# Tuning a nanobody against a Clp protease subunit

The target is the ATP-dependent Clp protease proteolytic subunit from the Parcubacteria group.

Target sequence: MNSYIVFTAGVDKITAAKLRAAVTDAFNSGVKEITIFISSNGGDVFEGLGIAAFIRALEVPVVTHNIGQIDSVANVIFAAGKERLASPNSSFLFHGVVMNFEKVSLLESQLEEQLTNVKRLKESMATNYSSYTGVPVRVVNDLMAKGGGGFLSAKEALVLKIIDSIEDPIIPTGVNVISIGNS

Starting nanobody, numbered sequentially along the chain: QVQLVESGGGLVQAGGSLRLSCAASGRTLGIMIMAWFRQAPGKEREFVAAVKRNGATDYADSVKGRFTISRDNAKNTVFLQMNSLKPEDTAVYYCAASEGYLLRRGGEYYDYWGQGTQVTVSS

Co-folded model of the target and the binder:
Amino acid sequence: MNSYIVFTAGVDKITAAKLRAAVTDAFNSGVKEITIFISSNGGDVFEGLGIAAFIRALEVPVVTHNIGQIDSVANVIFAAGKERLASPNSSFLFHGVVMNFEKVSLLESQLEEQLTNVKRLKESMATNYSSYTGVPVRVVNDLMAKGGGGFLSAKEALVLKIIDSIEDPIIPTGVNVISIGNS
Amino acid sequence: QVQLVESGGGLVQAGGSLRLSCAASGRTLGIMIMAWFRQAPGKEREFVAAVKRNGATDYADSVKGRFTISRDNAKNTVFLQMNSLKPEDTAVYYCAASEGYLLRRGGEYYDYWGQGTQVTVSS
Repeated sequence: MNSYIVFTAGVDKITAAKLRAAVTDAFNSGVKEITIFISSNGGDVFEGLGIAAFIRALEVPVVTHNIGQIDSVANVIFAAGKERLASPNSSFLFHGVVMNFEKVSLLESQLEEQLTNVKRLKESMATNYSSYTGVPVRVVNDLMAKGGGGFLSAKEALVLKIIDSIEDPIIPTGVNVISIGNS
Repeated sequence: QVQLVESGGGLVQAGGSLRLSCAASGRTLGIMIMAWFRQAPGKEREFVAAVKRNGATDYADSVKGRFTISRDNAKNTVFLQMNSLKPEDTAVYYCAASEGYLLRRGGEYYDYWGQGTQVTVSS
């Protein structure tokens, strides 16, 4: 018997907690396989990296399935699946790490420090994604380096071996389904 | 529900060939994996081969190179082409299907089962 989770939300402290709880409940129920259907614009990098690591720690296999668009750190959550699927019309968007500055004056050394921090965070996301998918980190870095973002269709993701197959999402009747939306 | 019906079993001389078919009917849209198992008299049921909807396959070591599994997704049918048959291949062959995505060899991972078809290989 399998469990199904629908995650159509950004990644923040609330949605991450809900996703961890849903995955934990599915795991504790004794299912043989967990499927997470994902459409997400990402958000909090640390919450996303934590979810991905949690998924990889489970002895029950997790399947991740892109059903819309997966963006930013949500790509790392998706990558943590033991098997990875995408719907035919789904897409993946990669871009560099964004850092927001509000009403501050920065010295040259502080600007260099912030650039170093952004580079380390980008490297962490790329390294985790590469480790989980087997896609060379150079390819991931190239996708993230594009100024307007690196876009992949489901077919392009298949060619790059980011996904194992292109499949329509299917949820059988009579199964446990948990749906998580924006908070 | 899903119903599985096997056909194509029979008696064949060692070195010969048989082709098994299994047709799925009912609510088949969610069937991701179709597989063959076999059970010889006095032995436990064992995995033979499996195929995903995307065409990926897995074979038991004892049949690799001799047996070929394939499926027709439009007809919801799985086939097992058995070549170079040996007396050790004598068994009831069962069709199985799973709604899970991962190729697994244990019978406990399969949700639906056929009634089986007898294959007898004479020496």

Every structure and outcome here comes from computational prediction, not from laboratory measurement.

## Design 1: Y101F

Problem: The starting nanobody is the first baseline. What does Y101F, in CDR3, do to the predicted strength of the complex?

Solution: It weakens it greatly. The binder's Tyr101 rests against the target's Val63 and Leu85, and its backbone hydrogen-bonds to Glu33. With phenylalanine, no reliable binding arrangement emerges. Only a hydroxyl is removed, which suggests that this group matters, though the baseline's contacts do not show why.

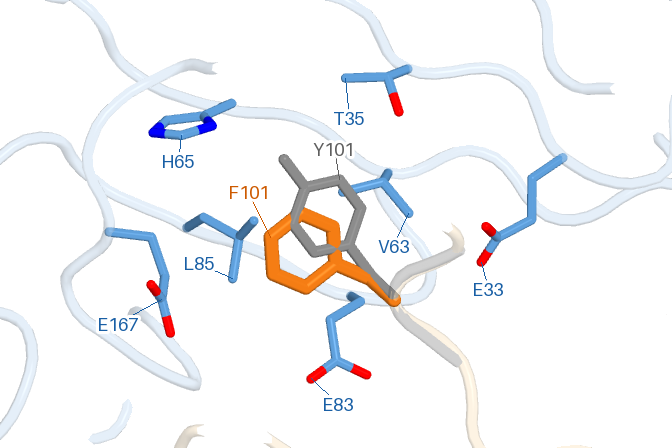
Y101F near the target's Glu33, Val63, His65 and Leu85, with the old side chain gray, the new one orange and target residues blue. Only one of the repeated predictions is pictured each time, with dashes for its possible hydrogen bonds; the text goes by what most predictions agree on, which may be fewer bonds.

## Design 2: R53I

Problem: True or false: R53I, in CDR2, strengthens predicted binding.

Solution: False; modelled binding gets weaker. The binder's Arg53 only grazes the target's Glu167 and Ile170. Isoleucine grazes just Glu167, while the binder's Glu108 gains contact with target Lys32. Losing a positive charge near acidic Glu167 may be the cost.

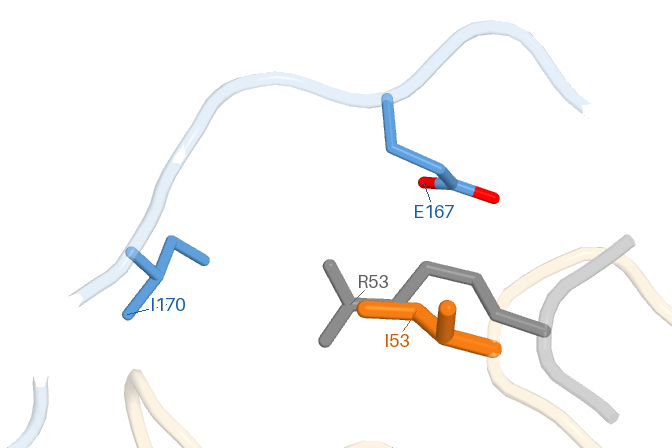
R53I beside the target's Glu167 and Ile170.

## Design 3: L102D

Problem: Should I expect L102D, in CDR3, to leave binding intact or change it?

Solution: Expect a large change for the worse. The binder's Leu102 lies against the target's Glu33, Pro61, Lys82 and Glu83, with a backbone hydrogen bond to Glu33. The aspartate variant finds no dependable placement, plausibly because it trades a hydrophobic group for a negative charge near those glutamates.

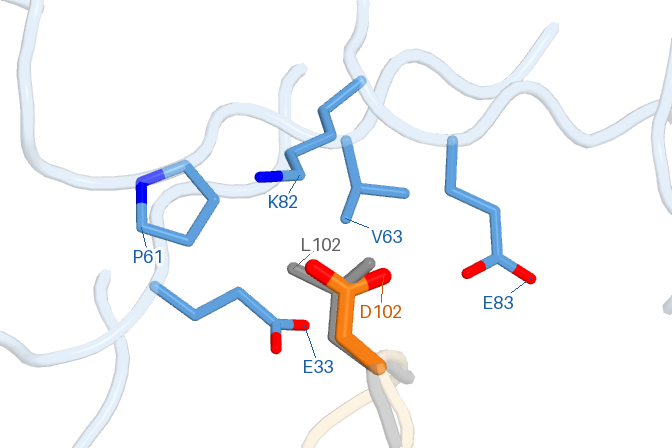
L102D, laid onto the baseline's pose, with the target's Glu33, Pro61, Lys82 and Glu83.

## Design 4: L102V

Problem: What is the net effect on binding when the baseline takes L102V instead?

Solution: No net effect is predicted. Valine keeps the backbone bond and the packing on the target's Glu33, Pro61 and Lys82, but no longer reaches Glu83. A smaller hydrophobic residue apparently suffices, and the baseline keeps leucine.

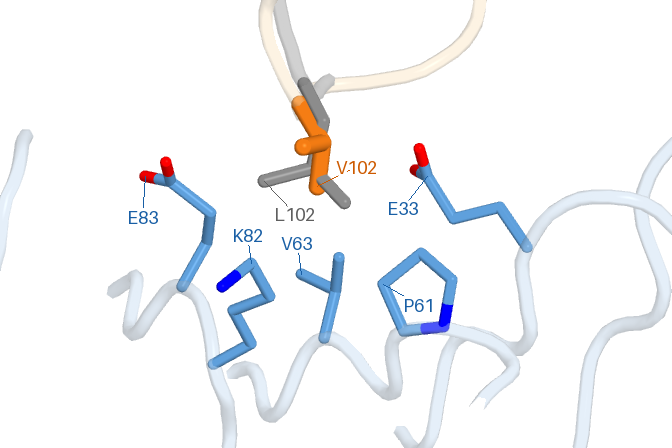
L102V among the target's Glu33, Pro61, Lys82 and Glu83.

## Design 5: L29M

Problem: What does L29M, in CDR1, do to the strength of the complex?

Solution: Nothing notable is predicted. Methionine leans on the target's loop residue Ile170 just as leucine does, one hydrophobic chain standing in for another. The baseline is unchanged.

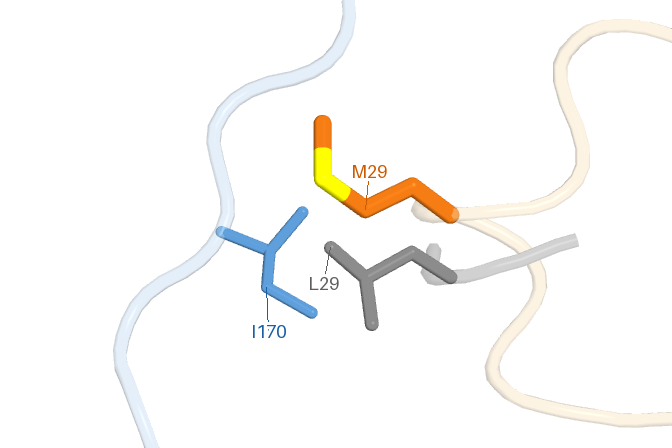
L29M next to the target's Ile170.

## Design 6: K52R

Problem: True or false: K52R, in CDR2, strengthens binding to the target.

Solution: False; predicted binding weakens. The binder's Lys52 forms a salt bridge with target Glu83, and arginine bridges to both Glu83 and Glu167. The binder's Asn54 also gains a hydrogen bond to target Ser165, but its Leu29 leaves Ile170. The bulkier arginine may nudge the binder out of place, so added polar contacts need not pay off.

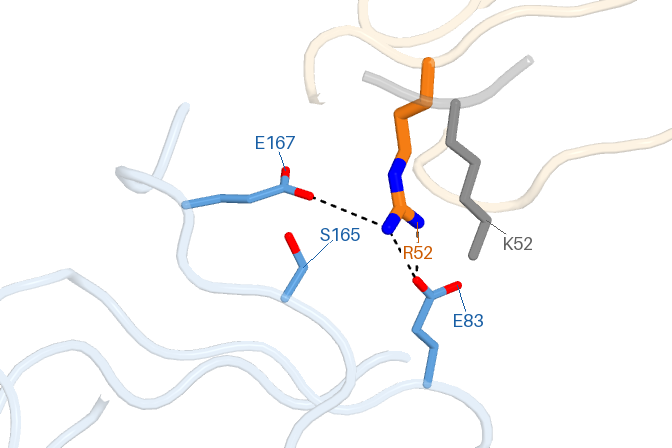
K52R with the target's Glu83, Ser165 and Glu167.

## Design 7: G30L

Problem: Should I expect G30L, in CDR1, to leave binding intact or change it?

Solution: Expect it to stay essentially intact. The binder's Gly30 merely skims target Ile170, whereas leucine settles against Ile170 and Pro172. However, the binder's Leu29 loses Ile170 and its Glu99 loses Pro172. The new side chain seems only to take over its neighbors' work, and it is not kept.

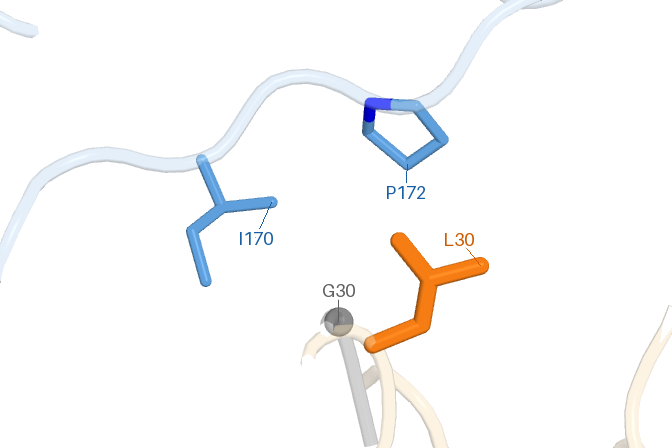
G30L beside the target's Ile170 and Pro172.

## Design 8: K52Y

Problem: What is the net effect on binding of introducing K52Y in CDR2?

Solution: A large net loss is predicted. Tyrosine cannot reproduce lysine's salt bridge to the target's Glu83, and the variant has no convincing docked position. A neutral, bulky ring probably suits this acidic patch poorly.

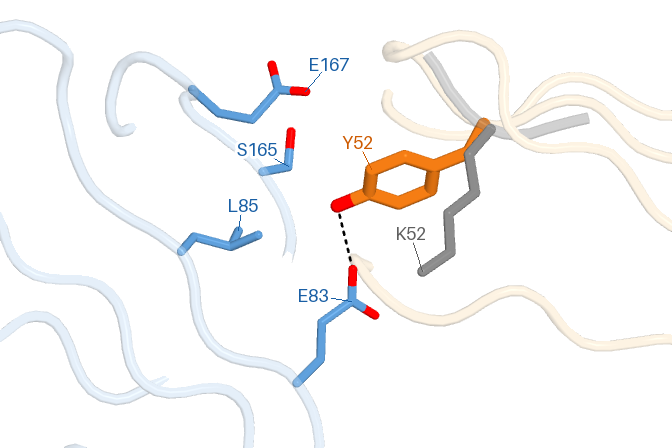
K52Y near the target's Glu83, Leu85, Ser165 and Glu167.

## Design 9: R104M

Problem: What does R104M, in CDR3, do to the strength of the complex?

Solution: It weakens the modelled complex. The binder's Arg104 hydrogen-bonds to the backbone of target Lys32 and rests on Pro61. Methionine makes no lasting contact with the target. It is long and flexible but lacks arginine's hydrogen-bond donors, which likely hold the side chain in place.

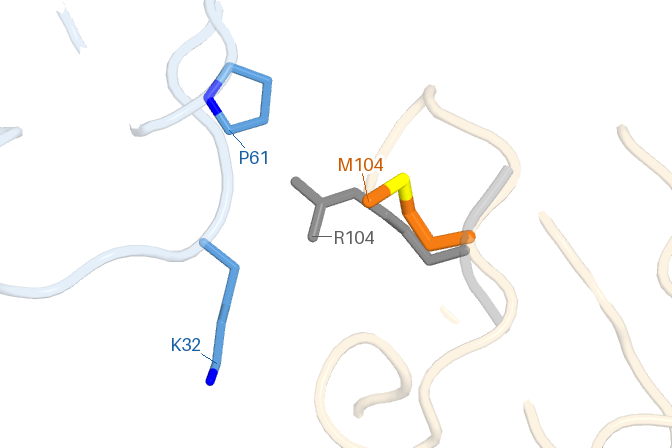
R104M with the target's Lys32 and Pro61.

## Design 10: L102I

Problem: True or false: L102I, in CDR3, strengthens binding to the target.

Solution: True, predicted binding improves. Isoleucine keeps leucine's backbone bond and all its packing partners, and also reaches the target's strand residue Val63. Valine branches at the same carbon but is shorter and brings no gain, so shape and reach together probably matter. This design becomes the baseline.

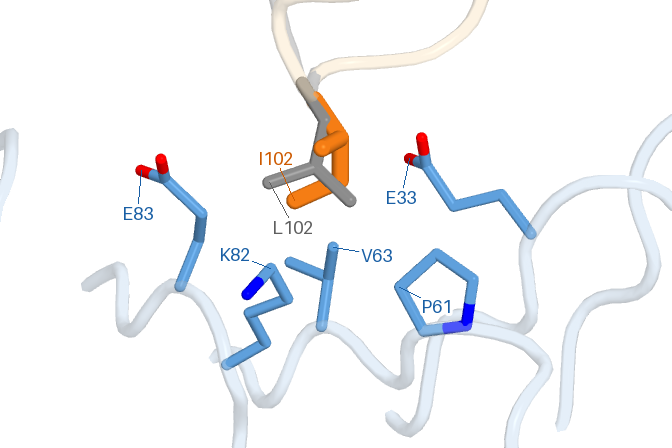
L102I among the target's Glu33, Pro61, Val63, Lys82 and Glu83.

## Design 11: G100L

Problem: Should I expect G100L, in CDR3 of the L102I baseline, to leave binding intact or change it?

Solution: Expect a change for the better. The binder's Gly100 hardly meets the target's Asn2 and Glu33, while leucine packs against both and against Met1, apparently filling unused space.

Elsewhere, the binder's Met32 picks up contact with target Ile170, and its Arg104 trades Pro61 for a salt bridge to Glu33. The binder's Asn54 loses its bond to the backbone of target Asp164. The mutation is carried forward.

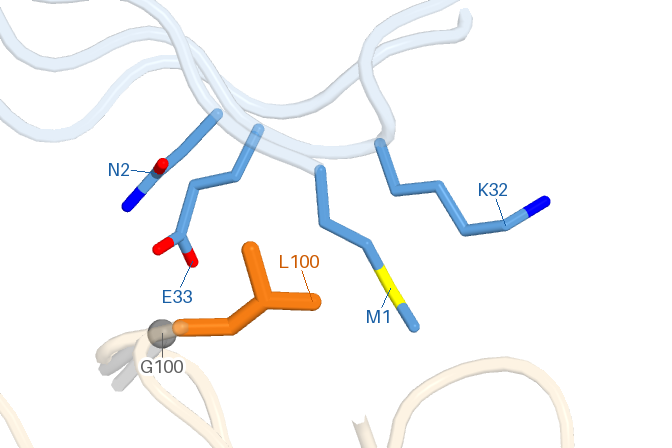
G100L with the target's Met1, Asn2, Lys32 and Glu33.

## Design 12: L29T

Problem: What is the net effect on binding when the baseline, now G100L+L102I, takes L29T in CDR1?

Solution: A net gain is predicted. Threonine gives up leucine's packing on the target's Ile170 and only brushes Thr173 and Gly174. Meanwhile, the binder's Glu99 gains a hydrogen bond to the backbone of target Met1. A smaller residue may let the binder seat itself better, though the contacts do not settle the cause. L29T joins the baseline.

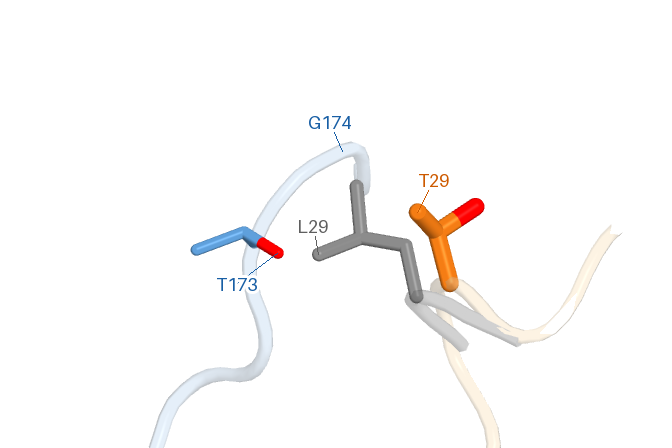
L29T near the target's Thr173 and Gly174, with the old binder laid onto the new pose.

## Design 13: K52L

Problem: What does K52L, in CDR2 of this new baseline, do to the strength of the complex?

Solution: It sharply weakens predicted binding. In this baseline, the binder's Lys52 pairs with target Glu167, and leucine holds no stable contact. The binder's Asn54 and Ala56 also lose Glu167, and its Met32 loses Ile170. Taken with tyrosine and arginine, this suggests that the site needs a positive charge and prefers lysine's slender shape.

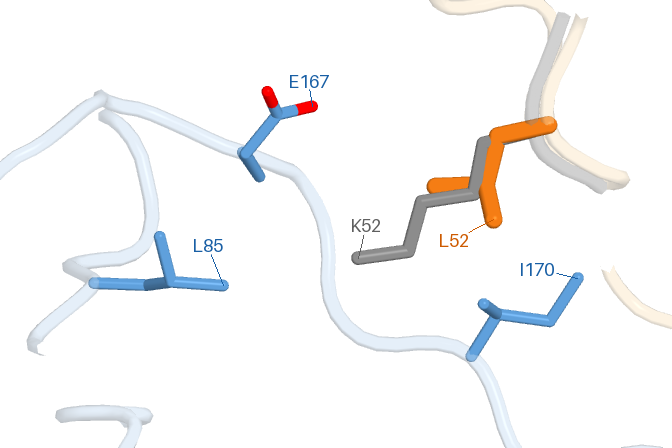
K52L with the target's Leu85, Glu167 and Ile170.

## Design 14: Y101N

Problem: True or false: Y101N, in CDR3, strengthens binding to the target.

Solution: False; computed binding gets much weaker. The binder's Tyr101 now nestles among the target's Tyr4, Thr35, Phe37, Val63, His65, Leu85 and Ile170, and hydrogen-bonds to His65. Asparagine keeps the backbone bond to Glu33 and adds another bond to it, but packs only on Val63.

The binder shifts: its Met32 leaves target Ile170 and Pro172, its Lys52 switches from Glu167 to Glu83, and its Leu100 meets Met1 and Asn2. Since phenylalanine also fares badly, both ring and hydroxyl appear important.

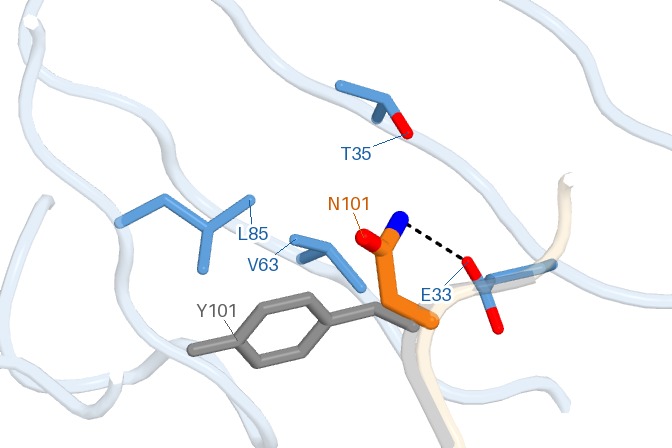
Y101N near the target's Glu33, Thr35, Val63 and Leu85, with the old binder laid onto the new pose.

## Design 15: M32P

Problem: Should I expect M32P, in CDR1, to leave binding intact or change it?

Solution: Expect a marked change for the worse. The binder's Met32 covers the target's Ile170 and Pro172, while proline makes no persistent contact. The binder moves, its Arg53 leaving those same residues for a salt bridge with Glu167 and its Lys52 turning from Glu167 to Glu83. Proline probably lacks the reach, and may also distort the backbone.

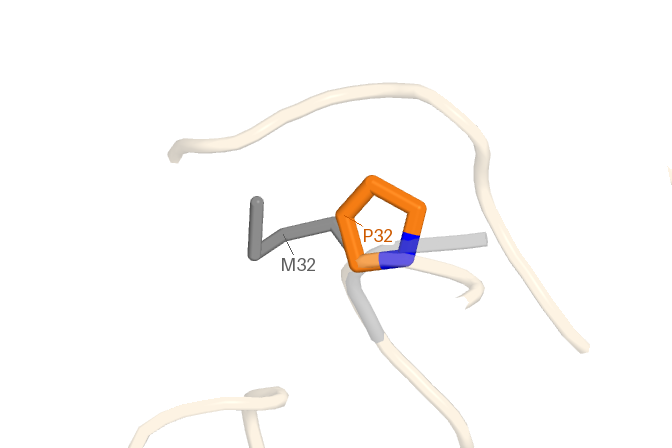
M32P, with the old binder laid onto the new pose and no target residue close enough to draw.

## What the predictions favor

The best design is L29T+G100L+L102I, predicted to bind far better than the starting nanobody, with a confidently modelled interface.

Final sequence: QVQLVESGGGLVQAGGSLRLSCAASGRTTGIMIMAWFRQAPGKEREFVAAVKRNGATDYADSVKGRFTISRDNAKNTVFLQMNSLKPEDTAVYYCAASELYILRRGGEYYDYWGQGTQVTVSS

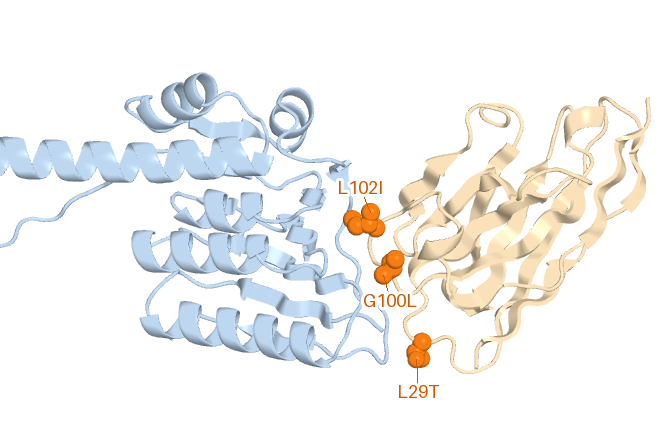
The final complex, with the target pale blue, the binder pale orange and side chains that differ from the start as orange spheres.

The predictions favor a CDR3 centered on Tyr101, whose ring lies against the target's strands while it hydrogen-bonds to His65. It does well with hydrophobic neighbors: Leu100 on target Glu33, and Ile102 on Val63, Glu83 and Leu85. Positive side chains suit the acidic spots, with the binder's Lys52 at Glu167 and Arg104 at Glu33. The target's Ile170 and Pro172 are covered by the binder's long Met32 and Arg53, while small, polar threonine is favored at binder position 29.

The predictions argue against replacing the binder's Tyr101 or Lys52, even with close relatives, and against removing the charge at 53 or 104, placing aspartate at 102, or putting proline at 32. Extra packing appears to help when it fills open space, and to add little when it merely displaces a neighbor.